Engineer: The target is the bacterial NADPH-dependent reductase BacG: MKGTGYGRIIFLSSRSVKQPMENLLLSNVLRTGAIALAKCLADELAREEILVTSVLSGPIWTQRSERLVQEEARRSNRTPEEVVRAIGQLVPLGRYGRPEEVADVVAFLASPRASYITGAAIQVDGGLVRFIF

The starting design is a 69-residue minibinder: MSKPEKVKKAVKESFEEGYEGILQVFNENGEQVIPPVGFDEEMSEEEQKKLLEKVKEEAIKRLKKEQKQ

Where do they meet?

Analyst: The binder's first strand pairs with the target strand running from Arg8 to Ser14. Its first helix lies against the target helix bearing Ala103 and Val106, and its second against the one bearing Leu37 and Leu41. All structures and binding outcomes here are computed, not measured. Each step is compared with the parent, the best design so far.

Engineer: Take isoleucine in place of Val11, tyrosine in place of Glu16 and methionine in place of Lys64. Is predicted binding better or worse?

Analyst: Worse. Ile11 adds target Leu12 to its neighbours, and position 64 stays peripheral. Tyr16, however, loses the glutamate's hydrogen bonding to the backbone of target Gln63 and Arg64. That may be the cost, though no mutation is isolated.

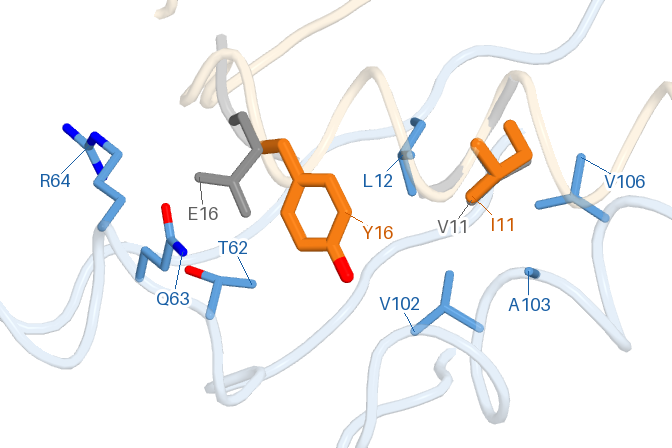
Isoleucine in place of Val11 and tyrosine in place of Glu16 near target Leu12, Gln63 and Arg64, with old side chains gray, new ones orange and target residues blue. Dashes in these pictures mark polar contacts in a single prediction; only those that persist from model to model count as bonds in the text.

Engineer: Does tyrosine in place of Gln24 make a stronger predicted binder?

Analyst: No, an equivalent one. This first-strand residue hydrogen bonds to target Ile10 backbone to backbone, which tyrosine does too. The ring also reaches target Leu12, without evident benefit.

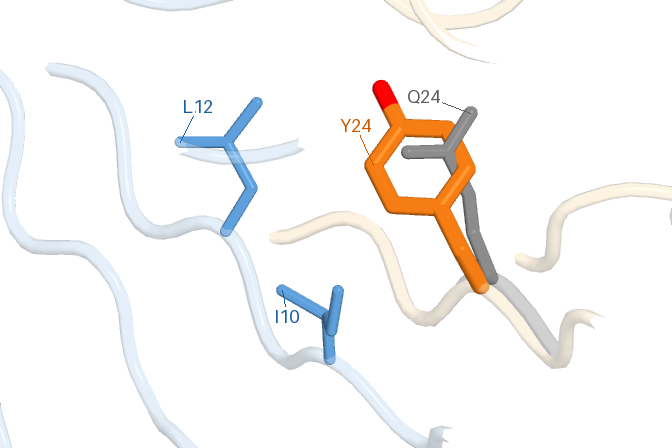
Tyrosine in place of Gln24, with target Ile10 and Leu12.

Engineer: With glutamine in place of Glu20, isoleucine in place of Leu52 and alanine in place of Leu63, is the binder expected to hold more tightly?

Analyst: No, less tightly. Gln20 keeps the backbone bond to target Ser14, and Ile52 adds target Leu41. In the second helix, Ala63 still meets target Ile50 but no longer reaches Gly7, a plausible source of the loss.

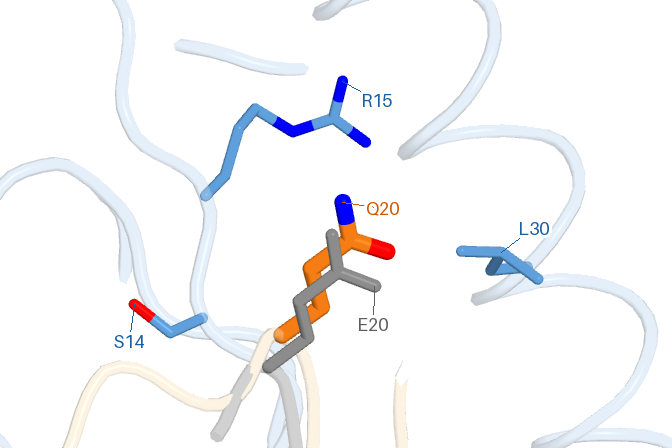
Glutamine in place of Glu20, with target Ser14, Arg15 and Leu30.

Engineer: Does tyrosine in place of Leu63 lose predicted affinity?

Analyst: Yes, it does. Tyrosine also keeps target Ile50 and loses Gly7. The binder shifts, and its Glu20 and Ile22 give up their backbone pairing, although its Gly21 now pairs with target Ser14. Leucine seems to fit here better than a smaller or bulkier residue.

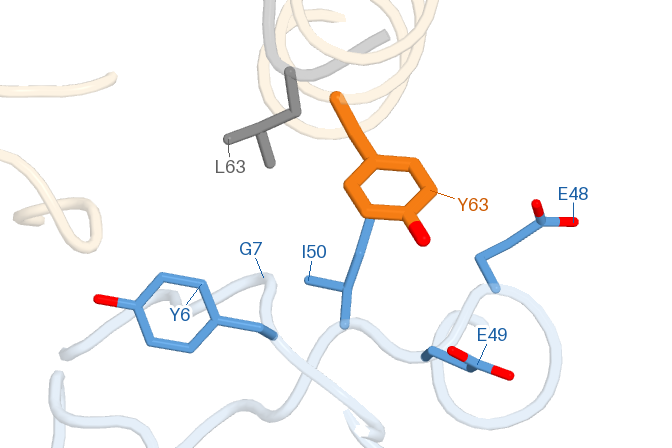
Tyrosine in place of Leu63, with target Tyr6, Gly7 and Ile50.

Engineer: What is the net effect of leucine in place of both Val7 and Lys8, with lysine in place of Glu53?

Analyst: A large predicted loss, with no reliable placement of the binder. In the parent's first helix, Val7 nestles against target Val106, Ala107 and Ala110, and Lys8 forms a salt bridge with target Asp104. Crowding the former or removing the latter could outweigh any relief of the repulsion between binder Glu53 and target Glu44.

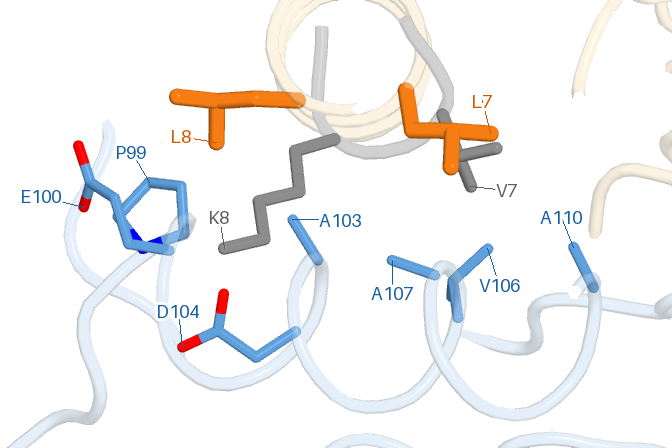
Leucine in place of Val7 and Lys8, with target Asp104, Val106, Ala107 and Ala110.

Engineer: Asparagine in place of Glu20, methionine in place of Glu41 and isoleucine in place of Leu52: better or worse?

Analyst: Neither; predicted binding looks about equal. Asn20 preserves the backbone bond to target Ser14, Met41 only grazes the target from its loop, and Ile52 covers target Phe11 and Leu37 as leucine does.

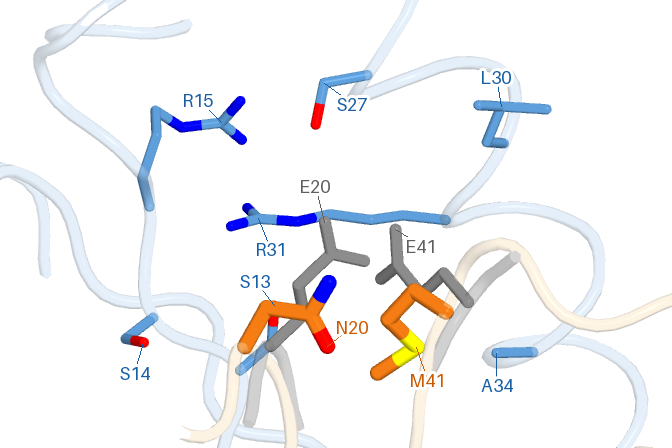
Asparagine in place of Glu20 and methionine in place of Glu41, with target Ser14, Leu30 and Arg31.

Engineer: Is the variant with isoleucine in place of Gly21 a stronger binder?

Analyst: Yes, it is predicted to be stronger, and becomes the parent. Glycine, lacking a side chain, hardly meets the target. Isoleucine reaches from the first strand to target Ser13, Leu30 and Ala34, and binder Glu20 now also rests against that Leu30. The likely gain is burial of a mostly nonpolar patch by a residue that suits strands.

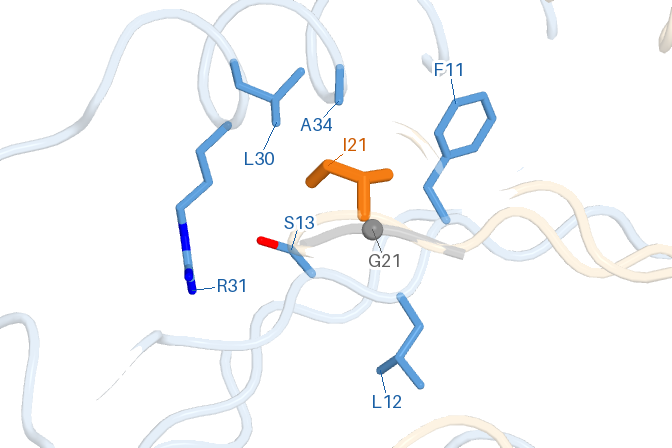
Isoleucine in place of Gly21, with target Ser13, Leu30 and Ala34.

Engineer: Does leucine in place of Gln24 tighten predicted binding?

Analyst: No, it stays about as tight. The backbone bond to target Ile10 persists, and the nonpolar side chain finds no new partner.

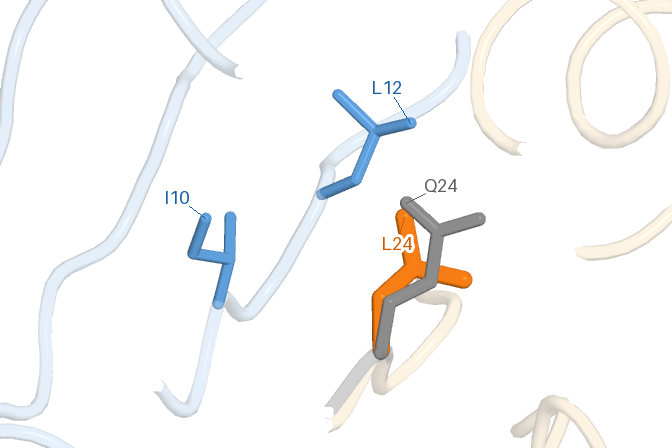
Leucine in place of Gln24, with target Ile10 and Leu12.

Engineer: Is affinity lost with isoleucine in place of Val7, glutamate in place of Phe26 and aspartate in place of Asn27?

Analyst: Yes, predicted affinity falls sharply, and the binder has no dependable position. The parent's Phe26 pairs with target Arg8 and covers target Ile10 and Ala110, a nonpolar surface where a charge would be costly to bury. But Val7 is enlarged too, and the peripheral Asn27 gains a charge, so the cause is uncertain.

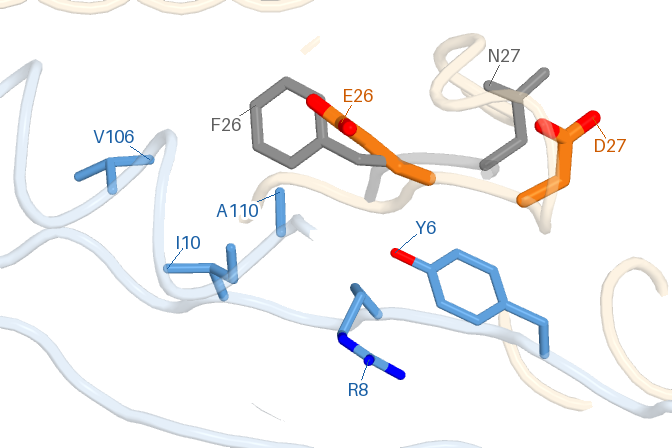
Glutamate in place of Phe26 and aspartate in place of Asn27, with target Tyr6, Arg8, Ile10 and Ala110.

Engineer: What is the net effect of methionine in place of Phe15, tryptophan in place of Glu20 and serine in place of Phe39?

Analyst: A net loss in predicted binding. From the first helix, Met15 keeps target Ile60, Pro99 and Val102 but loses Leu12, Ser57 and Thr62, suggesting it fills the pocket less well than a ring. Trp20 reaches target Arg31, while binder Ile21 loses its packing. Ser39 gives up only a faint contact.

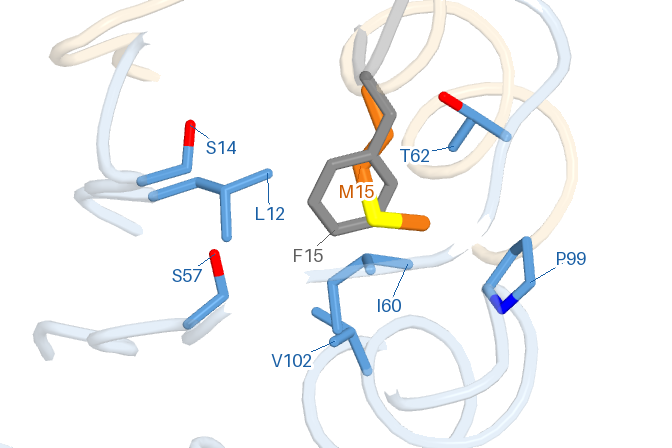
Methionine in place of Phe15, with target Leu12, Ser57, Ile60, Thr62, Pro99 and Val102.

Engineer: Isoleucine in place of Leu23, leucine in place of Gln24 and isoleucine in place of Leu52: better or worse?

Analyst: Better in the prediction, so all three carry forward. Ile23 keeps target Phe11 but drops Ile9, Leu24 and Ile52 keep the existing contacts, and binder Lys56 picks up target Leu45. The contacts don't clearly explain the gain. Isoleucine's preference for strands might help at 23, but that mutation is not isolated.

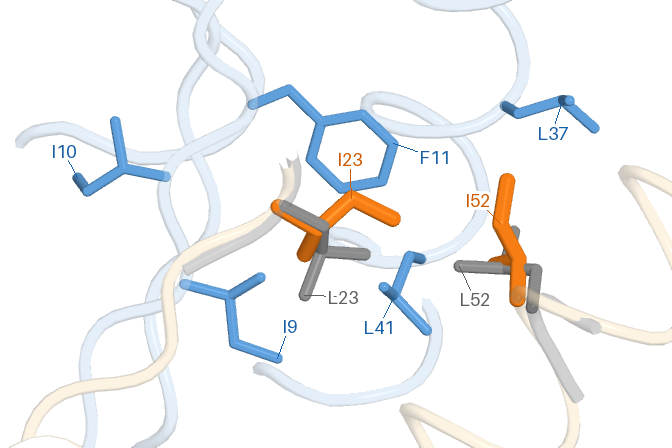
Isoleucine in place of Leu23 and Leu52, with target Ile9, Phe11 and Leu37.

Engineer: Does isoleucine in place of Leu24 give a stronger binder?

Analyst: No, the two are predicted to be equivalent. Both make the same backbone bond to target Ile10, and branching near the backbone adds nothing evident.

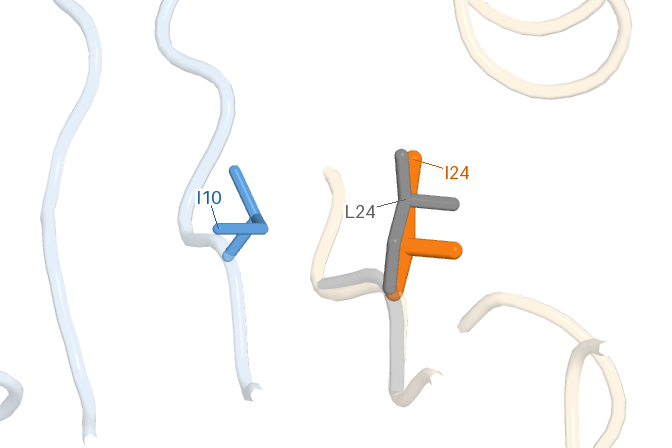
Isoleucine in place of Leu24, with target Ile10.

Engineer: With glycine in place of Glu41, does it bind more tightly?

Analyst: No, about as tightly in the model. Either loop residue merely brushes target Leu30. Binder Glu20 loses a hydrogen bond to target Ser27, with no apparent penalty.

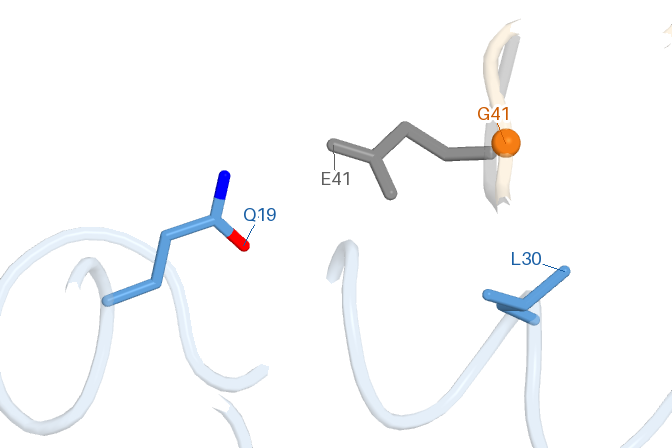
Glycine in place of Glu41, with target Gln19 and Leu30.

Engineer: Does arginine in place of Lys49 cost affinity?

Analyst: No, predicted affinity is preserved. The lysine only skims target Leu37 and arginine finds no lasting partner, so little seems to be at stake.

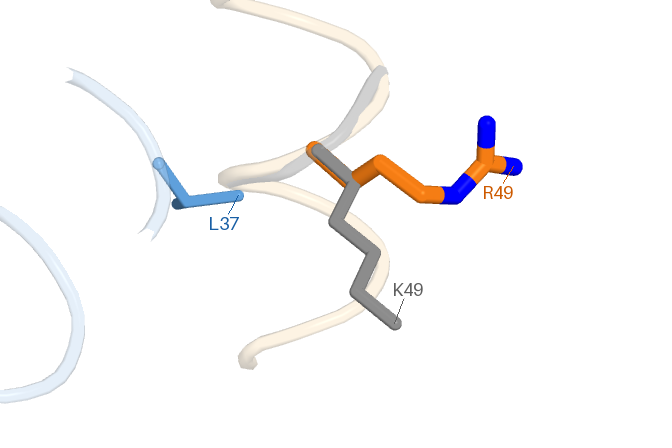
Arginine in place of Lys49, with target Leu37.

Engineer: What is the net effect of glutamine in place of Gly18, alanine in place of Lys49 and valine in place of Ala59?

Analyst: Essentially none on predicted binding. Positions 18 and 49 stay marginal. Val59 now meets target Ile9, while binder Phe15 loses target Leu12 and Ser57, so small changes may cancel.

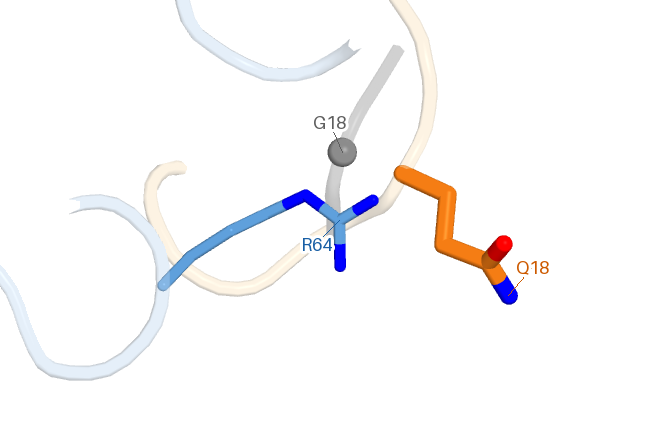
Glutamine in place of Gly18, with target Arg64.

Engineer: Is phenylalanine in place of Leu24 better or worse?

Analyst: Neither; computed binding is about equal. Like tyrosine, it keeps the bond to target Ile10 and adds Leu12. This position appears to contribute mainly through its backbone.

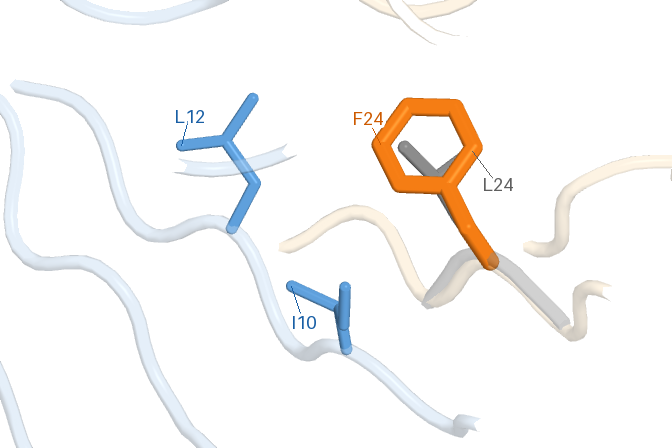
Phenylalanine in place of Leu24, with target Ile10 and Leu12.

Engineer: Does methionine in place of Glu28 make a stronger binder?

Analyst: No, an equivalent one by prediction. In this loop, glutamate rests on target Tyr6, whereas methionine spreads across target Gly5 to Arg8, Ser111 and Pro112. The contacts don't explain why that broader reach brings no gain.

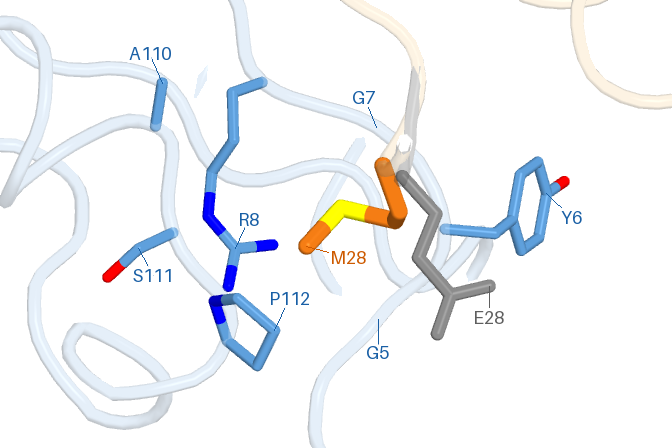
Methionine in place of Glu28, with target Gly5 to Arg8, Ser111 and Pro112.

Engineer: With leucine in place of Val7, aspartate in place of Glu20 and leucine in place of Ile22, does it bind more tightly?

Analyst: No, less tightly in the prediction. Leu7 loses target Ala110, and the shorter Asp20 loses target Ser27 and Leu30, though both 20 and 22 keep their backbone pairing. Binder Lys12 also loses its salt bridge to target Glu100. Every variant enlarging Val7 fares worse, hinting at limited room, but always alongside other mutations.

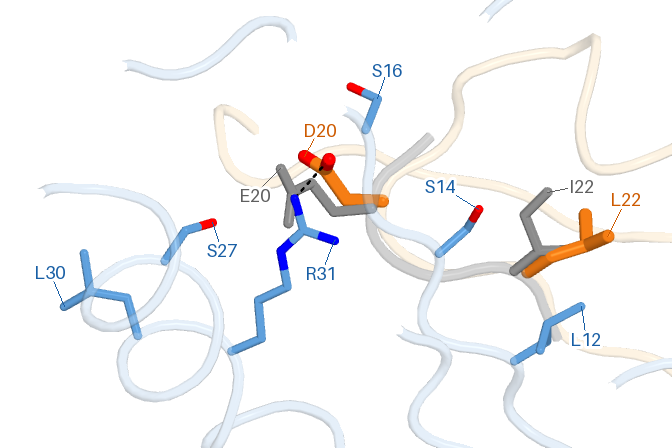
Aspartate in place of Glu20 and leucine in place of Ile22, with target Leu12, Ser14, Ser27 and Leu30.

Engineer: Which design is best overall?

Analyst: The one with isoleucine in place of Gly21, Leu23 and Leu52, and leucine in place of Gln24. It is predicted to bind far better than the start, with a confidently modelled interface: MSKPEKVKKAVKESFEEGYEIIILVFNENGEQVIPPVGFDEEMSEEEQKKLIEKVKEEAIKRLKKEQKQ

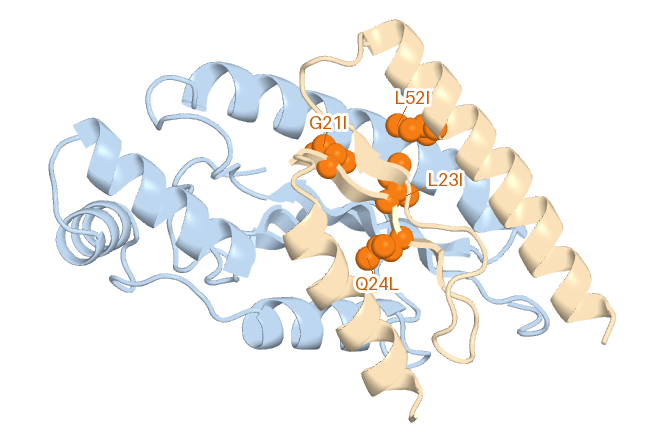
The whole final complex, with the target pale blue, the binder pale orange and side chains that differ from the start as orange spheres.

Engineer: So what does this target want from a binder?

Analyst: The predictions favor a strand paired with the target's through the backbone at binder positions 20, 22, 24 and 26. The clearest side-chain gain is isoleucine at 21, against target Leu30 and Ala34. Nonpolar residues at 23 and 52 cover target Phe11, and leucine at 63 spans target Gly7 and Ile50.

The favored design also keeps compact valines at 7 and 11, phenylalanines at 15 and 26, and Glu16 bonded to target backbone. Its Lys8, Lys12 and Lys56 meet target Asp104, Glu100 and Glu44. None of these is changed alone, so their individual importance is less certain.

The predictions argue against tyrosine at 63 and, more tentatively, against alanine there, a larger residue at 7, losing the ring at 15, or a charge at 26. Positions 24, 28, 41 and 49 tolerate the substitutions tried, and added contact at 24 or 28 brings no predicted gain.